Student: The target is an mRNA interferase from a Deltaproteobacteria bacterium: MAGSSTAVARPRRGDVWLVALDPTVGSEIRKTRPAVIVQNDHSNRTASTTIVAPVTSRARSRLYPNEAFVRAGEGGCRLDSIVLARQIRCVDHARLVRRLGKLRPLTLAAVDRALLITLGLIDL

The starting binder is a nanobody: EVQLQASGGGLVQAGGSLRLSCAASRSISSLLFMGWYRQAPGKQRELVASITDDGSTNYPDSVKGRFAISRDNAENTVYLQMNSLKPEDTAVYYCNTLDFAFEDFWGQGTQVTVSS

Backbone model:
């Protein structure tokens, strides 16, 4: 029954998706923005929510330890960009607008390190 | 840079329809995301319709089935068809675009008022 598979594609870890983040409060990232899926794929398959780390275009030369660099042309990013690990957010799948691409393994490893630092699981 | 001109707002009776237009200053075929947001007095801004470069559309449950977004690349214009309007739809409506560099651009708002 291939025709019954019109359901929205599920997110996979390392994907970059356009995500609808409004409504928000305070200093949270707002609007509709790109983000990396960082939740494990078992949970991505079975849960109604996923966990995302927002992506923004790079505005400065310094990369902080809780950020990961994404080179232009990767993951649907047209410009050099950074992943903001300190702004991870749990979102319902309904907030996922469109898949933009997927990060390369080394880039995702940098995101993983930025997350470990952000969550206090390793020291720098 | 993209300049956006929103129009088509006004006063309409509940159950009525209204079509909003958002004209862009350059080709909308170069844009990743085109969307309509609304903000009622005392409320946070919310996304009510979007269309991406691949033609995919998204709507929150509050307007799904009543609102339809479309685009006309030749006219560089995005439309929001609003049907079965309710007083709760009263708000200032804004169009917004996001390019492939993730830069976003906003139009001025257009007021929609739905009377009972």
């Amino acid at each position: 029954m291939a025709g019954s598979s019109t359901a929205v594609a599920r997110p996979r870890r390392g994907d970059v998706w356009l995500v609808a983040l409004d409504p928000t409060v305070g200093s949270e990232i707002r609007k509709t923005r790109p983000a990396v899926i960082v939740q494990n794929d078992h949970s991505n398959r079975t849960a109604s929510t996923t966990i995302v780390a927002p992506v923004t275009s790079r505005a400065r030369s310094r990369l902080y330890p809780n950020e990961a660099f994404v080179r232009a042309g990767e993951g649907g990013c047209r410009l050099d960009s950074i992943v903001l690990a300190r702004q991870i957010r749990c979102v319902d799948h309904a907030r996922l607008v469109r898949r933009l691409g997927k990060l390369r393994p080394l880039t995702l490893a940098a995101v993983d390190r930025a997350l470990l630092i952000t969550l206090g699981l390793i020291d720098l | 840079e993209v300049q956006l001109q929103a129009s088509g707002g006004g006063l309409v009776q509940a159950g009525g329809s209204l079509r909003l237009s958002c004209a862009a200053s350059r080709s909308i075929s170069s844009l990743l995301f085109m969307g309509w947001y609304r903000q009622a007095p005392g409320k946070q801004r919310e996304l009510v319709a979007s269309i991406t470069d691949d033609g995919s559309t998204n709507y929150p449950d509050s307007v799904k089935g009543r609102f339809a977004i479309s685009r006309d690349n030749a006219e560089n214009t995005v439309y929001l068809q609003m049907n079965s309007l309710k007083p709760e739809d009263t708000a200032v409506y804004y169009c917004n675009t996001l390019d492939f560099a993730f830069e976003d651009f906003w139009g001025q708002g257009t007021q929609v008022t739905v009377s009972s």

With residues numbered sequentially along each chain, how does it sit?

Tutor: All structures and outcomes here are model predictions, untested by experiment. CDR1 lies against target Leu18, Thr32 and Leu100, and CDR2 against target Val97 and Arg98. CDR3 reaches target Lys31, Arg33, Pro34 and the Cys77 to Leu79 loop.

Student: Binder Asp54 packs against target Arg98 and forms a salt bridge with it. What does Asp54Gly do?

Tutor: The calculation strongly disfavors it, and no reliable pose emerges. Glycine has no side chain, so it probably leaves the arginine unsupported.

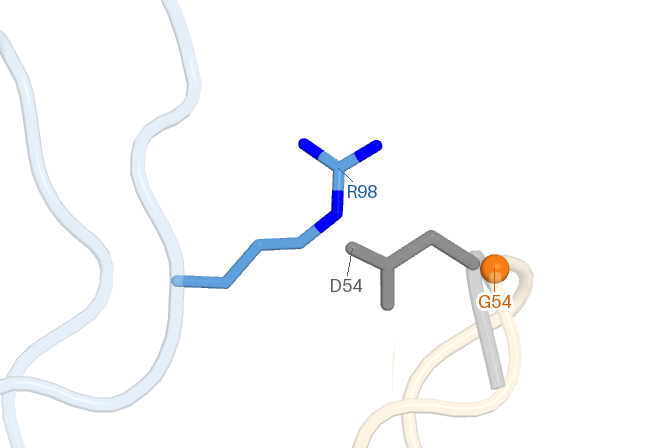
Asp54Gly is overlaid on the earlier pose near target Arg98, with the old side chain gray, the new residue orange and the target blue. Throughout, dashed lines are the polar contacts of just the one model drawn; only those that persist from model to model count as bonds in the text.

Student: Binder Phe100 rests on target Arg78. What about Phe100Glu?

Tutor: That swap is predicted to be very damaging, leaving the pose uncertain. Glutamate could pair with arginine, but apparently cannot replace a flat ring lying against it.

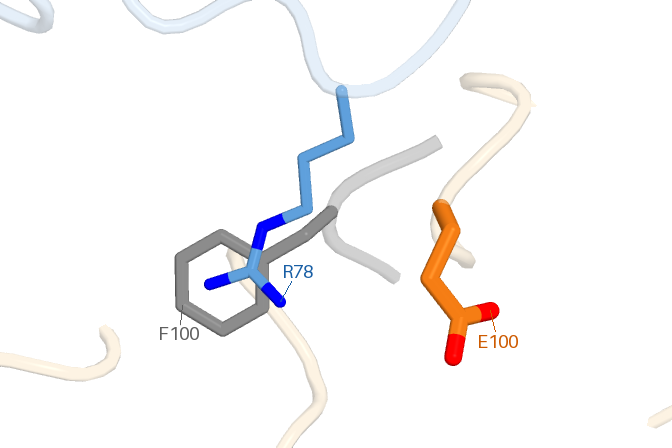
Phe100Glu is shown beside target Arg78.

Student: Binder Phe102 touches target Pro34, Cys77 and Leu100, and its backbone hydrogen-bonds to target Arg33. And Phe102Asn?

Tutor: It is heavily disfavored, with no dependable placement. A small polar amide is likely a poor filler for this largely nonpolar site.

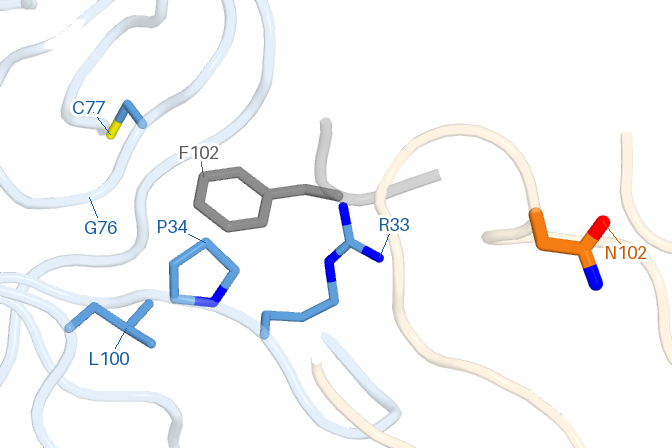
Phe102Asn is overlaid on the earlier pose among target Arg33, Pro34, Gly76, Cys77 and Leu100.

Student: Binder Ala101 contacts target Leu79. How does Ala101Tyr fare?

Tutor: It is predicted to be advantageous and becomes the running best. Tyrosine keeps that contact and also reaches target Arg78, plausibly covering surface that a methyl group cannot.

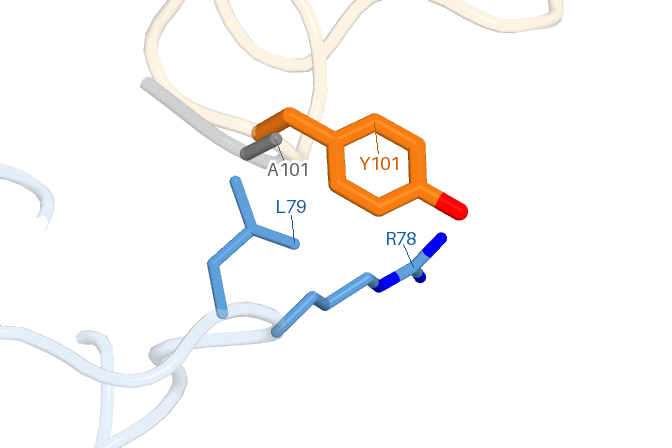
Ala101Tyr is shown with target Arg78 and Leu79.

Student: Binder Asn58 only grazes target Ala94, Leu96 and Val97. What happens with Asn58Trp?

Tutor: The calculation favors this variant, so it carries forward alongside Tyr101. Tryptophan packs against target Ala20, Ala94 and Val97 and hydrogen-bonds to the Ala94 backbone. Covering this nonpolar patch seems to outweigh losses elsewhere: binder Arg45's salt bridge to target Asp22, and binder Leu98's packing against target Leu18.

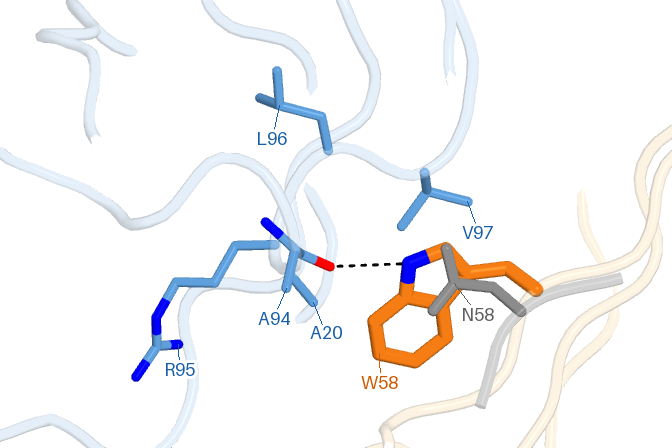
Asn58Trp is shown with target Ala20, Ala94, Arg95, Leu96 and Val97.

Student: Suppose Phe33Leu, Trp58Leu and Phe102Leu come together. Binder Phe33 touches target Leu18, Thr32 and Val97, while the other rings sit as described.

Tutor: The combination is predicted to be severely damaging, and no convincing pose remains. Losing so much aromatic surface may be responsible, but no single swap can be blamed.

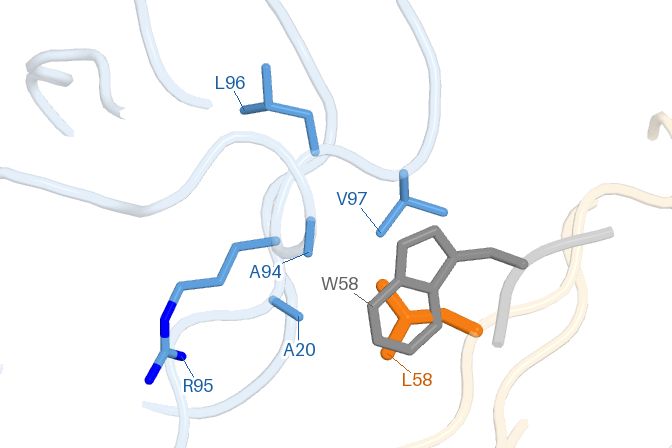
Trp58Leu is shown near target Ala20, Ala94, Arg95, Leu96 and Val97.

Student: What about Phe33Leu with Leu98Lys and Phe100Ser? Phe33 is on that same patch, binder Leu98 brushes target Leu18, Thr32 and Arg33, and Phe100 lies on target Arg78.

Tutor: This variant is strongly disfavored and has no reliable pose. Serine removes a ring, and lysine brings positive charge near target Arg33. Either could matter.

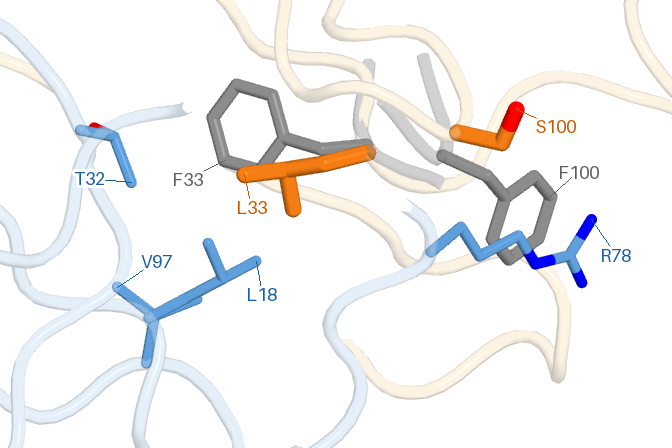
Phe33Leu and Phe100Ser are overlaid on the earlier pose near target Leu18, Thr32, Arg78 and Val97.

Student: And Phe33Leu with Asp54Ile and Trp58Tyr? That changes the residues against target Leu18, Arg98 and Ala94, respectively.

Tutor: Together they are predicted to be advantageous, and all three enter the running best. Leu33 keeps target Leu18 and Thr32 but gives up Val97. Ile54 packs against target Arg98 without a salt bridge, and binder Leu32 now touches that arginine too. Tyr58 covers target Ala20, Ala94, Arg95 and Val97, without tryptophan's hydrogen bond. Binder Tyr37 also loses its hydrogen bonds to target Thr32. Packing may compensate for the lost polar contacts, though the credit cannot be divided.

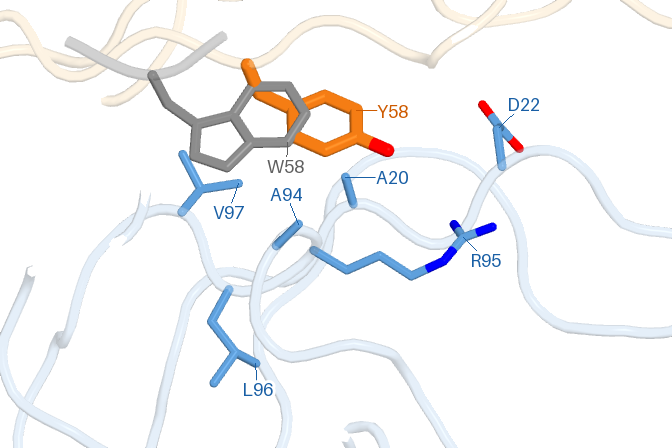
Trp58Tyr is shown with target Ala20, Asp22, Ala94, Arg95, Leu96 and Val97.

Student: Back at binder Phe100, on target Arg78, what does Phe100Met do?

Tutor: It is disfavored by the calculation. Methionine still packs against the arginine, so the contacts alone don't explain this. A flexible chain may support it less well than a ring.

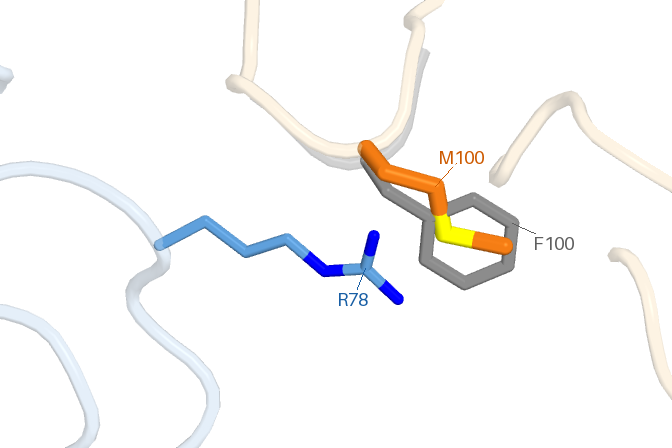
Phe100Met is shown beside target Arg78.

Student: And Phe100Trp, against the same arginine?

Tutor: That is predicted to be tolerated, with little change overall, so Phe100 stays. Tryptophan retains target Arg78 and adds target Leu100. However, binder Leu32 loses target Arg98, and binder Tyr58 loses target Arg95 and Val97, which may cancel the gain.

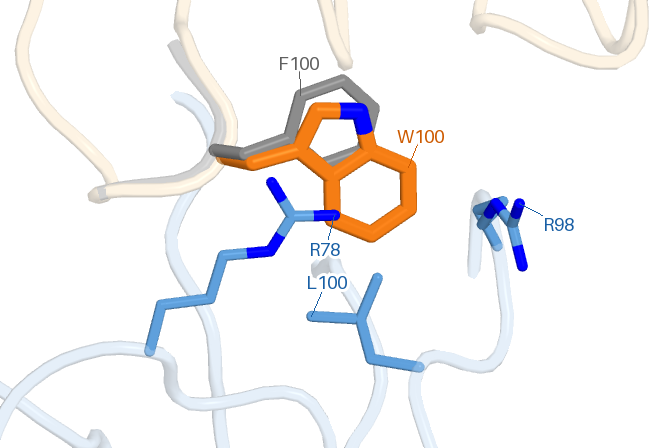
Phe100Trp is shown with target Arg78, Arg98 and Leu100.

Student: Binder Leu98 makes only glancing contact with target Leu18, Thr32 and Arg33. How about Leu98Phe?

Tutor: The prediction is a large loss, with no trustworthy pose. Such light contacts don't explain it; perhaps leucine helps shape CDR3 in a space unsuited to a ring.

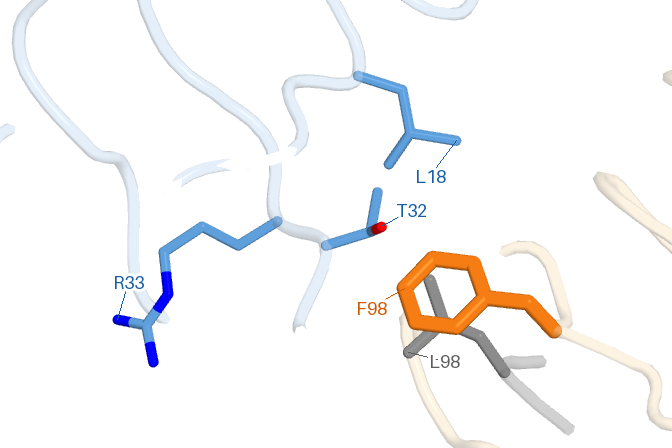
Leu98Phe is shown near target Leu18, Thr32 and Arg33.

Student: Binder Phe102 still sits against target Pro34, Cys77 and Leu100. What does Phe102His give?

Tutor: The calculation disfavors it sharply and finds no settled pose. Histidine is aromatic, but probably too small and polar here.

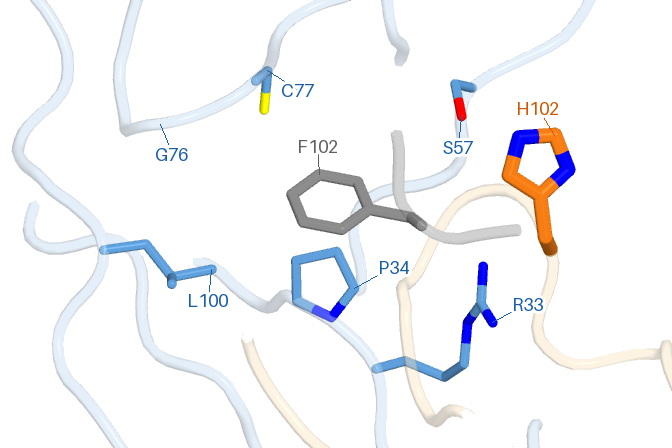
Phe102His is overlaid on the earlier pose among target Arg33, Pro34, Ser57, Gly76, Cys77 and Leu100.

Student: Consider Leu32Ser, Tyr58Ser and Asp104Glu together. Binder Leu32 touches target Leu18, Arg98 and Leu100, Tyr58 covers the patch around target Ala94, and Asp104 forms salt bridges with target Lys31 and Arg33.

Tutor: They are predicted to be highly damaging, and the pose becomes unreliable. The serines strip away packing surface, while glutamate keeps the charge but lengthens its reach. Their separate effects are unknown.

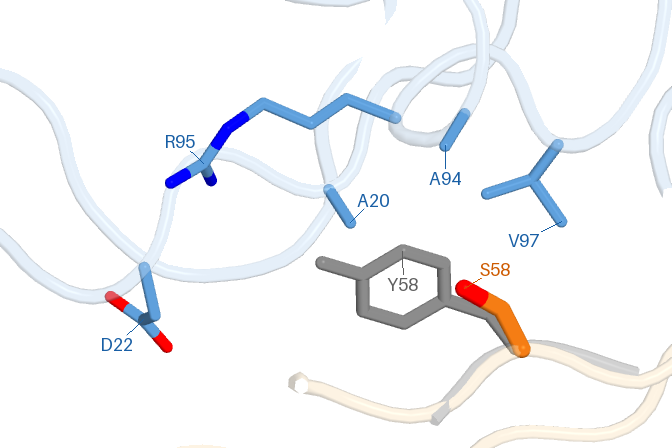
Tyr58Ser is overlaid on the earlier pose near target Ala20, Asp22, Ala94, Arg95 and Val97.

Student: Phe102Tyr adds a hydroxyl to the ring lying against target Pro34, Cys77 and Leu100. What follows?

Tutor: It is strongly disfavored. Tyrosine keeps target Pro34 and hydrogen-bonds to the backbone of target Gly76, but loses Cys77, Leu100 and the backbone bond to Arg33. Binder Leu32 also leaves target Arg98 and Leu100. Accommodating the hydroxyl seems to displace the ring, at a cost the new bond cannot repay.

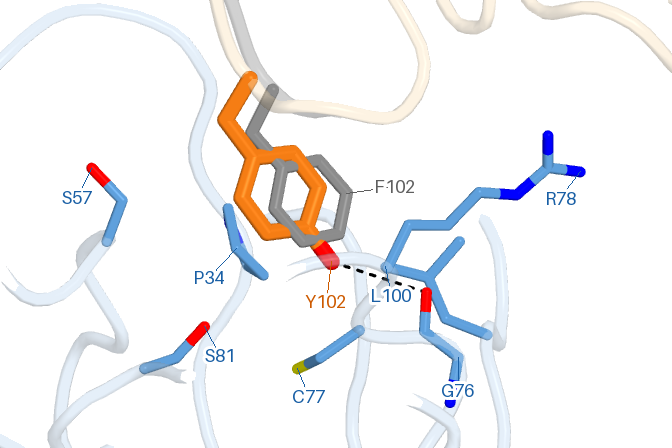
Phe102Tyr is shown with target Pro34, Ser57, Gly76, Cys77, Arg78, Ser81 and Leu100.

Student: Binder Ile54 leans on target Arg98. What about Ile54Ala?

Tutor: This swap is predicted to be very damaging. Alanine makes no lasting target contact, and binder Tyr58 loses target Ala94, Arg95 and Val97. Taken with the glycine result, this suggests position 54 needs enough side chain to reach the arginine, charged or not.

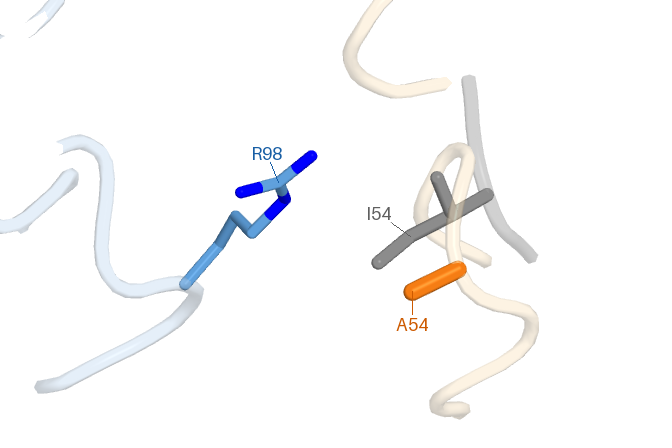
Ile54Ala is shown beside target Arg98.

Student: How do Leu33Trp, Phe102Ile and Asp104Ile fare together? The old residues meet target Leu18 and Thr32, the Pro34 site, and Lys31 and Arg33, respectively.

Tutor: The calculation weighs heavily against them, giving no credible pose. Crowding at 33, a lost ring at 102 and lost salt bridges at 104 could each contribute.

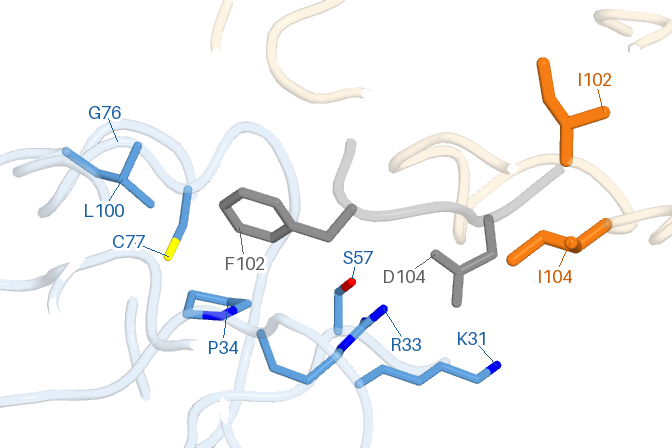
Phe102Ile and Asp104Ile are overlaid on the earlier pose near target Lys31, Arg33, Pro34, Ser57, Gly76, Cys77 and Leu100.

Student: And Leu32Arg, Leu33Tyr and Tyr101Gly? Both binder leucines touch target Leu18, and Tyr101 covers target Arg78 and Leu79.

Tutor: This variant is predicted to be severely damaging, with its placement unresolved. Arginine puts positive charge near target Arg98, tyrosine adds bulk, and glycine removes a packing ring. None is isolated as the cause.

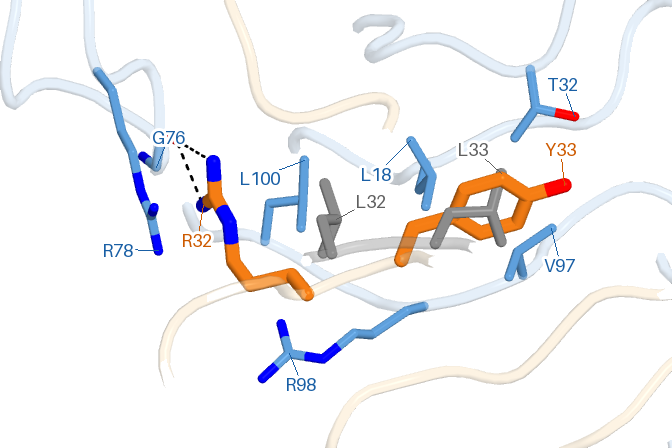
Leu32Arg and Leu33Tyr are shown near target Leu18, Thr32, Gly76, Arg78, Val97, Arg98 and Leu100.

Student: What does Phe100Gly do to the ring's contact with target Arg78?

Tutor: The swap is strongly disfavored, and glycine scarcely reaches the arginine. Binder Leu98 gains target Leu18, but binder Leu32 loses target Leu18 and Arg98, and binder Tyr58 loses target Arg95. The ring may therefore help position the wider interface.

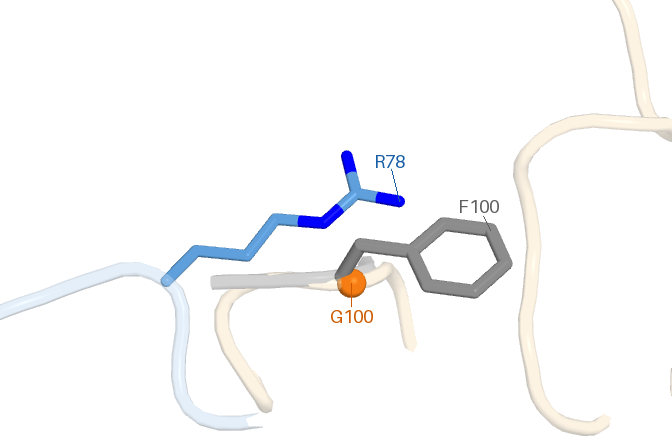
Phe100Gly is shown beside target Arg78.

Student: Which design is best overall?

Tutor: The one carrying Phe33Leu, Asp54Ile, Asn58Tyr and Ala101Tyr: EVQLQASGGGLVQAGGSLRLSCAASRSISSLLLMGWYRQAPGKQRELVASITDIGSTYYPDSVKGRFAISRDNAENTVYLQMNSLKPEDTAVYYCNTLDFYFEDFWGQGTQVTVSS

The calculation favors it greatly over the start, although confidence in its interface is only moderate.

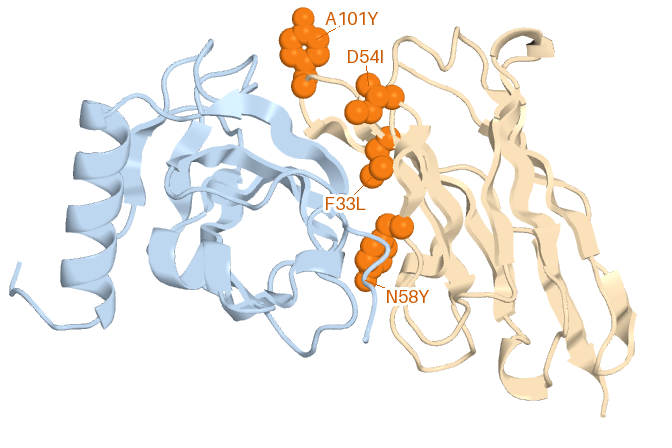
The final complex shows the target in pale blue and the binder in pale orange, with side chains that differ from the start as orange spheres.

Student: So what does this target want from a binder?

Tutor: The predictions favor aromatic packing from CDR3: Phe or Trp at binder position 100 against target Arg78, Tyr101 over target Arg78 and Leu79, and specifically Phe102 against target Pro34, Cys77 and Leu100. In CDR2, they favor Trp or Tyr at 58 on the patch around target Ala94, and a side chain at 54 large enough to pack against target Arg98.

The best design also has Leu32 and Leu33 on target Leu18, Asp53 paired with target Arg98, and Asp104 paired with target Lys31 and Arg33, though no variant isolates their importance. The predictions argue against Gly or Ala at binder position 54, nonaromatic residues at 100, polar replacements at 102, and Phe at 98.